# Interface chemistry of a minibinder against glucosyl-3-phosphoglycerate phosphatase

Target, a bacterial glucosyl-3-phosphoglycerate phosphatase: MVSLKQKEFYFIRHGQTDHNCGKIEGEHLDIPLNKKGRSQAIAIEPLVTNLPLLLVWSSPLKRAKETADILLHKLSLERVETVEFSECTVAIWEKMREGERAESIESFLQTVTMGLERVLTEKGPSLIIAHGGIYFAICKILGIPTDGIIDNCVPVRFYFDKKEYLWQIGDCT

Starting design, an 81-residue minibinder: MSEELREIAEEFAKLKTPEEKYEYLKRVANNPKYSPELKKYLKALFSAIEFYAKYGGISEEEAIKYFVRQFKRYVRLVRER

Here is the predicted structure of the unmutated complex.
């Protein structure tokens, strides 16, 4: 496999759902944004509009697609529905946070790596709209230490710092 | 910067090779003397470097050097607060 290219990209975790705020429980069907989640996406639309984006990669899950619809409705950007960025199970999430080794984690990380390789190979900068588990996976794949916590609809910039020779995360402001 | 992080950074700086620095911090991560916050950061760093070596297209030797740079950056950022 070819080494990942050192190109910047942006990431947004979808807006809030009722599962995220505890109104419903369990592993789920394809849950839509709640009212607050839609408001969160609307609030960051101006920031996203000012990013130098050429391509958008969206998880196929409803909450990510709805976030993309809100953020990009005034833009003529190509969107790629990206199954590789589908959320992991709660079990995988918990194991990754604890640093455990499991075949399911390996399979999940391999899948996310395939998606990330496409993002970094294509024209950019790109925006990925996906999930907390995907954010954590990308950080692991790029050697960025994190507790895996990312807020709904808070844009994050991933870039490779040529001076320090490290992948880093920055805010978009 | 906390006194514990300052002491660790000083000992880290005395070591000569990336491998020695890596092994030292592994011992720190497993030592009950140190704060949960520091150990949580180190656990996250070790985990990230393991997966970066496996999926990021770099050798284990390069991953250890990358680890050393990540920790140096962490110490610098904490000093700048």
């Amino acid at each position: 496999m070819v080494s990942l290219k050192q190109k910047e990209f942006y990431f947004i975790r979808h807006g809030q759902t009722d599962h995220n705020c505890g109104k419903i429980e369990g592993e789920h069907l394809d849950i839509p944004l709640n009212k607050k989640g839609r408001s969160q996406a609307i609030a960051i639309e101006p920031l996203v509009t000012n990013l130098p984006l050429l391509l958008v990669w969206s998880s196929p899950l409803k909450r990510a697609k709805e976030t993309a619809d809100i953020l990009l409705h005034k833009l003529s950007l190509e969107r790629v529905e990206t199954v590789e960025f589908s959320e992991c199970t709660v079990a995988i999430w918990e194991k990754m946070r604890e640093g455990e080794r499991a075949e399911s984690i390996e399979s999940f990380l391999q899948t996310v790596t395939m998606g990330l390789e496409r993002v970094l190979t294509e024209k950019g900068p790109s925006l990925i709209i996906a999930h907390g588990g995907i954010y954590f996976a990308i950080c692991k794949i790029l050697g960025i230490p994190t507790d895996g916590i990312i807020d709904n609809c808070v844009p994050v910039r991933f870039y490779f710092d040529k001076k320090e020779y490290l992948w880093q995360i920055g805010d978009c402001t | 910067m906390s006194e514990e992080l300052r002491e660790i950074a000083e000992e880290f700086a005395k070591l000569k090779t990336p491998e020695e620095k890596y092994e030292y911090l592994k011992r720190v991560a497993n030592n009950p003397k140190y704060s949960p916050e520091l150990k949580k950061y180190l656990k996250a760093l070790f985990s990230a470097i393991e997966f970066y070596a496996k999926y990021g297209g770099i050798s284990e030797e390069e991953a250890i050097k990358y680890f050393v740079r990540q920790f140096k950056r962490y110490v610098r950022l904490v000093r700048e607060r």

The site spans a target helix bearing I105, E106, L109 and Q110, a helix end and loop running from K140 to T146, and the stretch from E164 to Q168. Helix 3 of the binder lies across the first two regions, while helix 4 faces the loop and the last stretch. All structures and binding effects described here are computed predictions, not measurements.

Each trial makes one or more swaps in the template, the best design so far, and is compared with it. Swaps are always in the binder, and residues numbered above 81 are always the target's.

## The contact faces of helices 3 and 4

In trial 1, A48->L + Y55->N is predicted to impair binding severely. The model cannot place this variant on the target with confidence. In the template, binder A48 sits against target G143 and I144, while Y55 hydrogen-bonds to E106 and rests on L109, Q110 and I141. Leucine may crowd the loop and asparagine may leave the helix uncovered, but the trial cannot separate these effects.

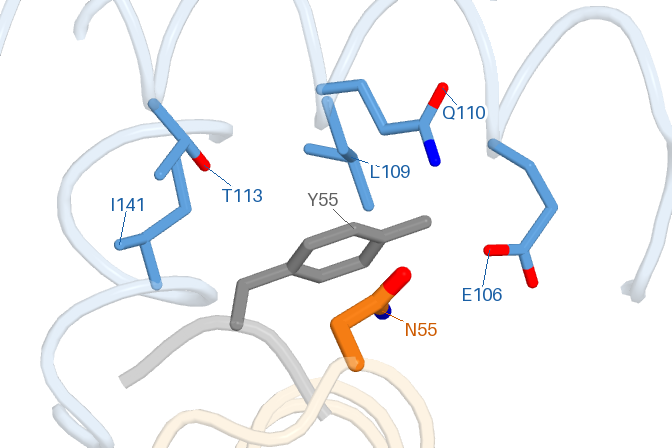
Y55->N overlaid on the template's pose near target E106, L109, Q110 and I141, with the old side chain gray, the new one orange and target residues blue. Here and below, any dashes link polar atoms that lie close in one sampled model; some don't hold up in repeat predictions, and the text doesn't count them.

Trial 2, Q70->R, is computed to be highly favorable. Glutamine at this helix 4 position hydrogen-bonds to the backbone of target G143 and lies against L166. Arginine keeps these contacts, adds a hydrogen bond to the W167 backbone and packs against P145. Its length and multiple donor groups probably let it bridge the loop and the strand, outweighing the loss of binder K54's packing on E106. This variant becomes the template.

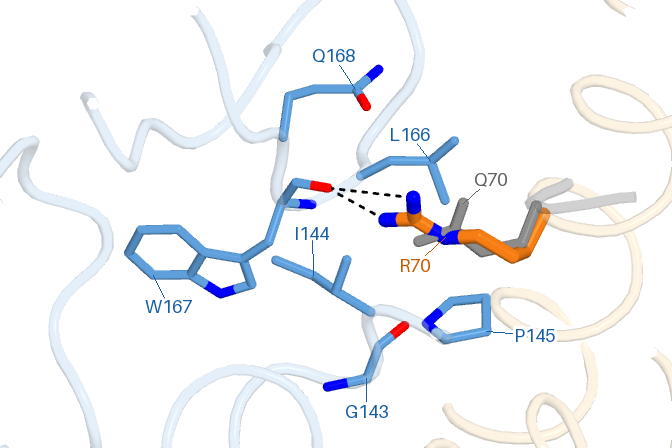
Q70->R among target G143, P145, L166 and W167.

With S47->D + Y55->V, trial 3 is expected to give a weaker binder. Aspartate turns a hydrogen bond with target K140 into a salt bridge. Valine still touches T113 and I141, but gives up the tyrosine's hydrogen bonding to E106 and its packing on L109 and Q110. The shorter reach at 55 is a plausible cause, although neither swap is tested alone here.

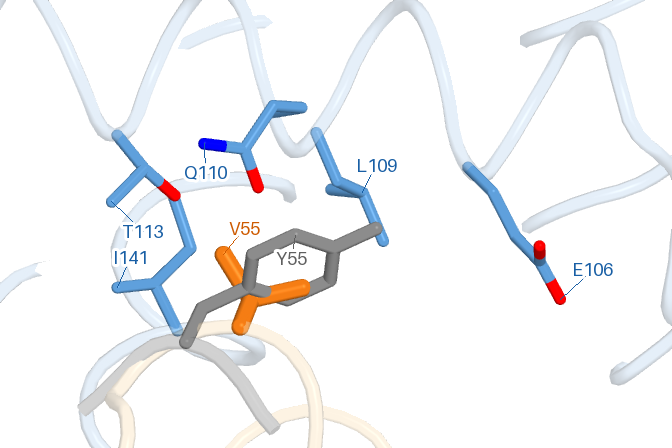
Y55->V beside target E106, L109, Q110, T113 and I141.

R69->W + R70->V, in trial 4, is computed to be very unfavorable, and no reliable complex emerges. The template's arginines hydrogen-bond to the target backbone, R69 at Y165 and R70 at G143 and W167, and both lie on L166. Valine has no side-chain donor and tryptophan holds its donor in a rigid ring, so the pair probably cannot reproduce this network.

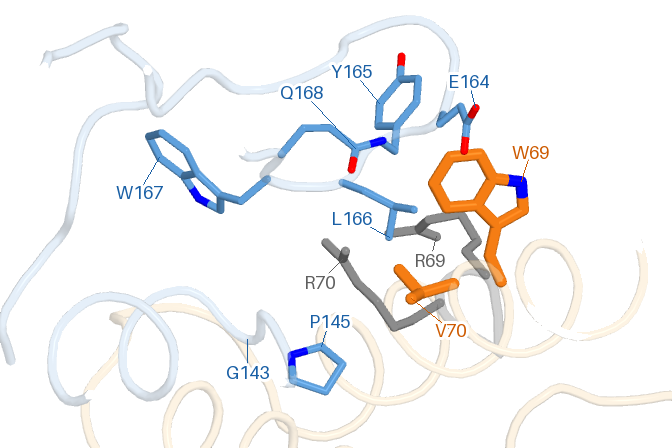
R69->W + R70->V overlaid on the template's pose near target G143, Y165, L166 and W167.

## Small and charged residues around the target loop

Trial 5 introduces A44->K + G56->N and is predicted to leave binding about the same. Binder A44 in helix 3 only grazes target P145 and T146, and G56 in the following loop only grazes target V2, L4 and I141. Lysine forms a salt bridge with D147 and asparagine hydrogen-bonds to the I141 backbone, while binder Y52 loses contact with W167. Polar bonds at the rim may gain little because they compete with water. The template is kept.

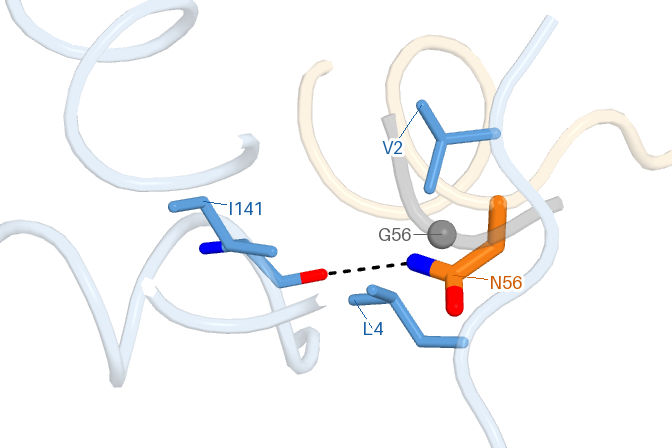
G56->N near target V2, L4 and I141.

The lone swap of trial 6, A48->G, is predicted to impair binding. Alanine's methyl group fits against target G143 and I144, whereas glycine merely brushes K140 and G143. Binder Y55 also loses a hydrogen bond to E106. Removing the methyl probably leaves a gap, and glycine may loosen helix 3 as well.

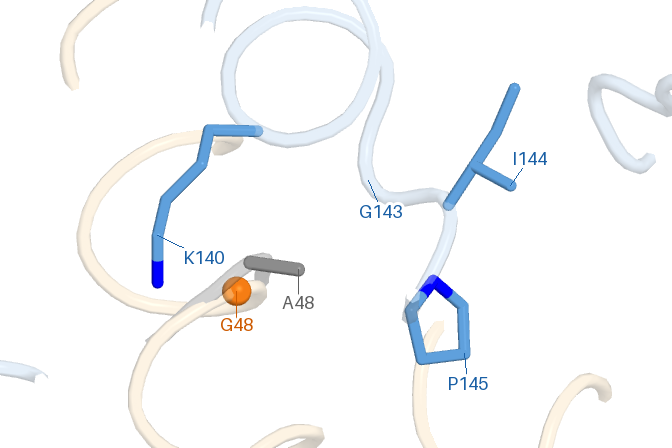
A48->G facing target K140, G143, I144 and P145.

Trial 7 combines E50->M + R69->K and is expected to be a much weaker binder. Methionine lies against target R101 but cannot keep glutamate's salt bridge to it. Lysine retains the hydrogen bond to the Y165 backbone and the contact with L166, yet no longer packs on Y165, and binder R73 loses its hold on Q168. Arginine's flat guanidinium group may suit this strand better than an amine does, but the swap at 50 could share the responsibility.

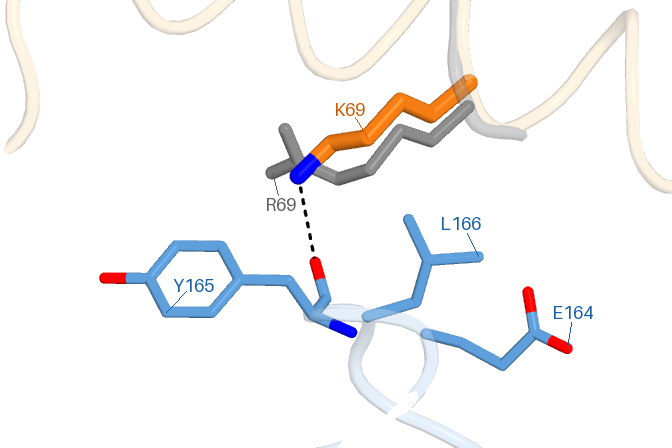
R69->K alongside target E164, Y165 and L166.

## Position 52 and its neighbors across the interface

In trial 8, Y52->F is computed to be unfavorable. Both rings at this helix 3 position pack against target I141, L142, G143 and W167, so the contacts do not explain the difference. The tyrosine hydroxyl may contribute through solvation or through the binder's own structure.

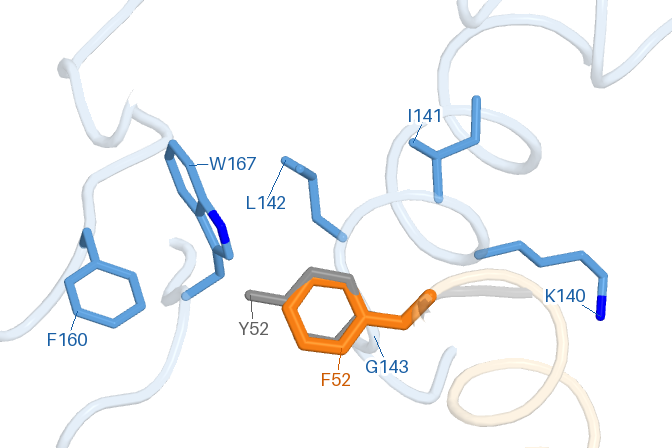
Y52->F against target I141, L142, G143 and W167.

A weaker binder is also expected from trial 9, K33->R + Y52->M. Position 33 lies in a binder loop and has no lasting contact with the target as either residue. Methionine at 52 keeps I141, L142 and G143 but loses W167. A flexible chain may fill this space less well than tyrosine, though an indirect effect from position 33 is not excluded.

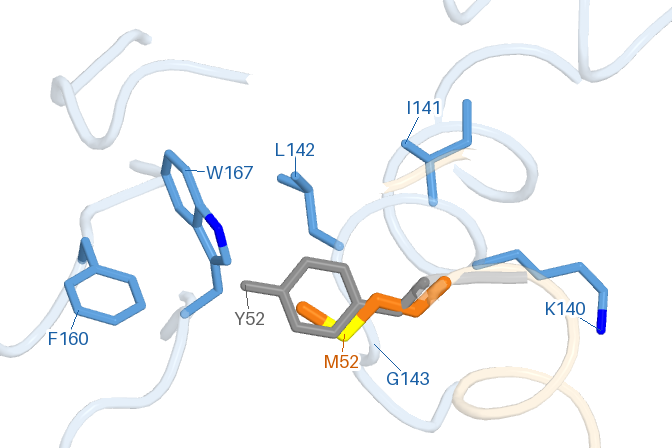
Y52->M near target I141, L142, G143 and W167.

Trial 10 makes Y55->N alone, which is predicted to impair binding sharply. Tyrosine hydrogen-bonds to target E106 and covers L109, Q110, T113 and I141, while asparagine only skims target V2 and Q110. Extra packing by binder I49, F51 and R70 does not compensate. A short polar side chain appears poorly suited to this partly hydrophobic patch, and this swap could account for much of the result in trial 1.

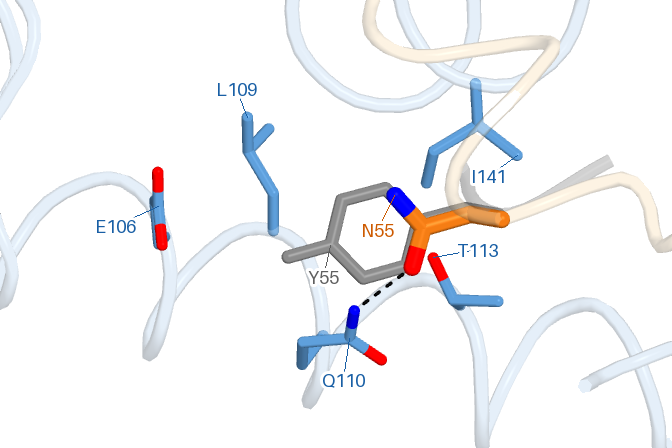
Y55->N facing target E106, L109, Q110, T113 and I141.

For trial 11, Y52->I + R70->N is computed to be strongly unfavorable, and the binder's position becomes uncertain. Isoleucine replaces the ring that lay across target I141 to G143 and W167. Asparagine is probably too short to span G143 and W167 as arginine does. Either change could dominate.

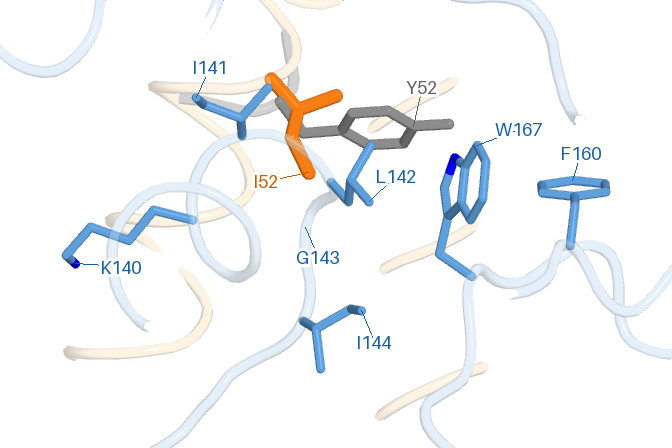
Y52->I overlaid on the template's pose near target I141, L142, G143 and W167.

Y52->L + R69->L, in trial 12, is expected to yield a far weaker binder. No dependable pose is obtained, so only the template's contacts can guide interpretation. Leucine lacks the broad ring at 52, and at 69 its side chain cannot hydrogen-bond to the backbone of target Y165.

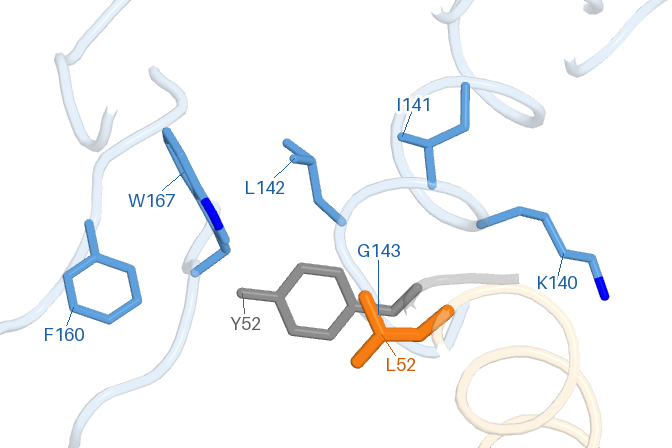
Y52->L beside target I141, L142, G143 and W167.

Trial 13 pairs Y52->L + R69->Q and is likewise predicted to impair binding greatly, again without a settled pose. Glutamine can donate a hydrogen bond, but it is shorter than arginine and uncharged. A polar residue at 69 therefore does not suffice alongside L52, whose own effect remains unresolved.

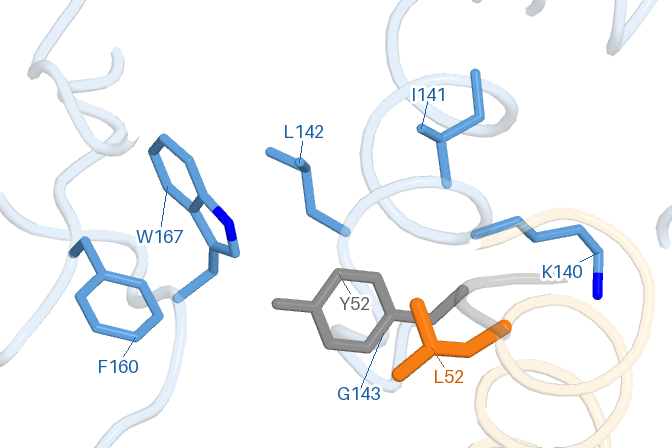
Y52->L with target K140 to G143, F160 and W167.

## Along helix 3

In trial 14, A44->L is computed to be roughly neutral. Alanine scarcely reaches target P145 and T146, whereas leucine packs on T146, and binder E50 gains packing on R101. Together with trial 5, this suggests a tolerant rim position where a larger side chain earns little. The template still carries only Q70->R.

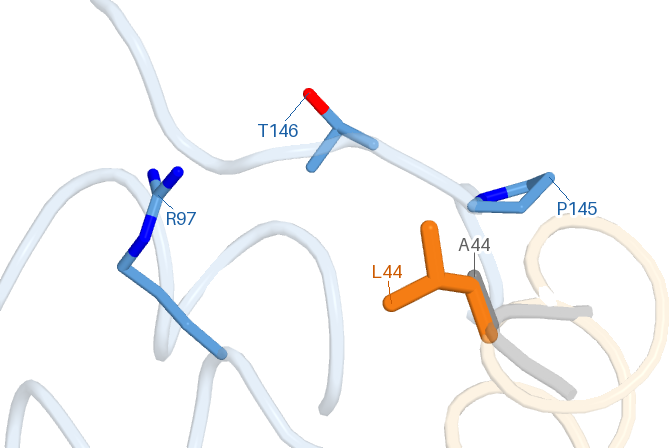
A44->L near target R97, P145 and T146.

S47->D + Y55->F, the pair in trial 15, is predicted to improve binding. Aspartate again replaces serine's hydrogen bond to target K140 with a salt bridge. Phenylalanine gives up the hydrogen bonding to E106 but packs on E106, L109, Q110, T113 and I141. Elsewhere, binder K43 meets G99 and the backbone of binder G56 bonds to that of target L4.

This variant differs from that of trial 3 only in having phenylalanine instead of valine, which suggests that the ring's coverage matters at 55. Whether D47 or the removal of the hydroxyl produces the gain over the template is unresolved. Both swaps are carried forward.

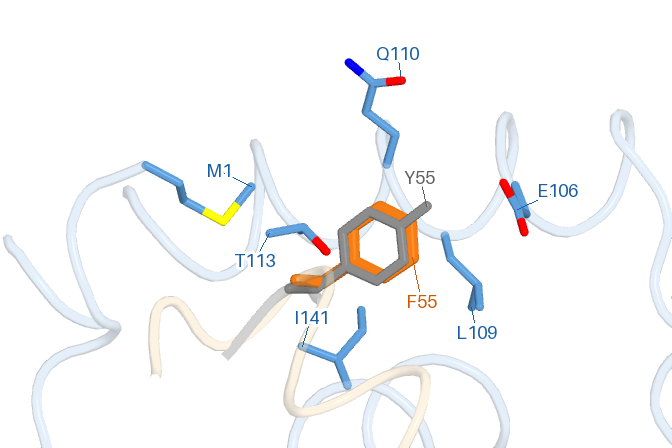
Y55->F against target E106, L109, Q110, T113 and I141.

Trial 16, K54->N, is computed to be unfavorable. Lysine lies along target E106 and forms a salt bridge with it, while asparagine makes only glancing contact with target M1. The backbone bond between binder G56 and target L4 also disappears. Both length and positive charge seem useful opposite this glutamate.

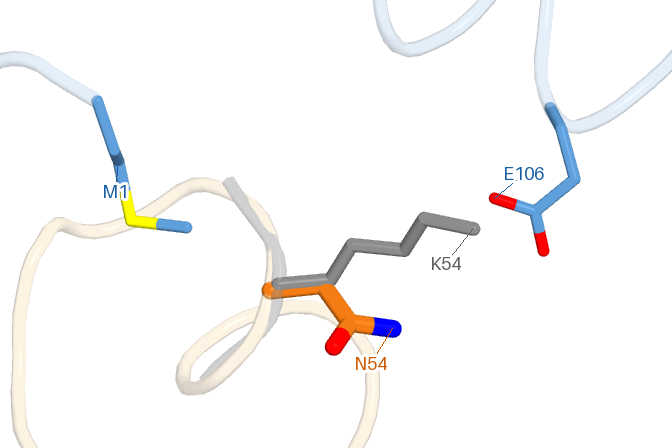
K54->N near target M1 and E106.

With E50->Y + I58->V, trial 17 is expected to produce a stronger binder. Tyrosine trades the salt bridge with target R101 for packing against it, and hydrogen-bonds to E106. Binder A48 and F51 gain packing on I144 and I105. Y52 gains a backbone bond to K140 but loses I141 and W167, and K43 leaves G99.

Aromatic rings pair well with arginine, and loop position 58 has no persistent target contact before or after, so Y50 is the likelier contributor, though it is not isolated. Both swaps enter the template.

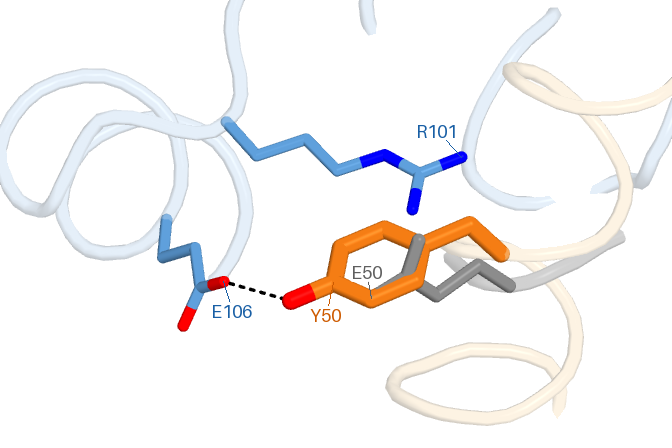
E50->Y beside target R101 and E106.

## The assembled interface

The best design is that of trial 17, carrying S47->D + E50->Y + Y55->F + I58->V + Q70->R. Its interface is modelled with confidence, and it is expected to be a much stronger binder than the starting design.

Final sequence: MSEELREIAEEFAKLKTPEEKYEYLKRVANNPKYSPELKKYLKALFDAIYFYAKFGGVSEEEAIKYFVRRFKRYVRLVRER

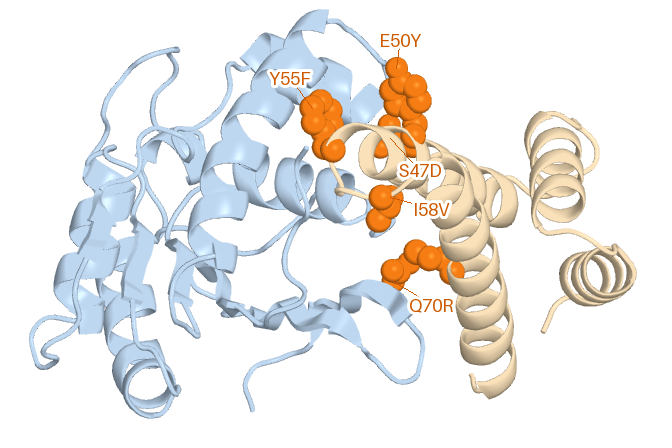
The whole final complex, with the target pale blue, the binder pale orange and side chains that differ from the start as orange spheres.

On helix 4, the predictions favor long hydrogen-bond donors directed at the target backbone. Arginine at 70, lying on P145 and L166 and bonding to W167, has the clearest support. Arginine is also favored at 69, opposite Y165, although it is only ever replaced alongside another swap. Binder Y66, R73 and R76 add contacts with this stretch but are untested.

On helix 3, the predictions favor an aromatic ring at 55 over L109, Q110 and I141, tyrosine at 52 against L142 and G143, alanine at 48 against the loop, and lysine at 54 opposite E106. Aspartate at 47 facing K140 and tyrosine at 50 facing R101 are favored as members of paired swaps. Position 44 tolerates larger residues without evident benefit.

The changes to avoid, on these predictions, are short side chains at 54 and 55, glycine at 48, and replacement of Y52, R69 or R70 with any of the alternatives tried.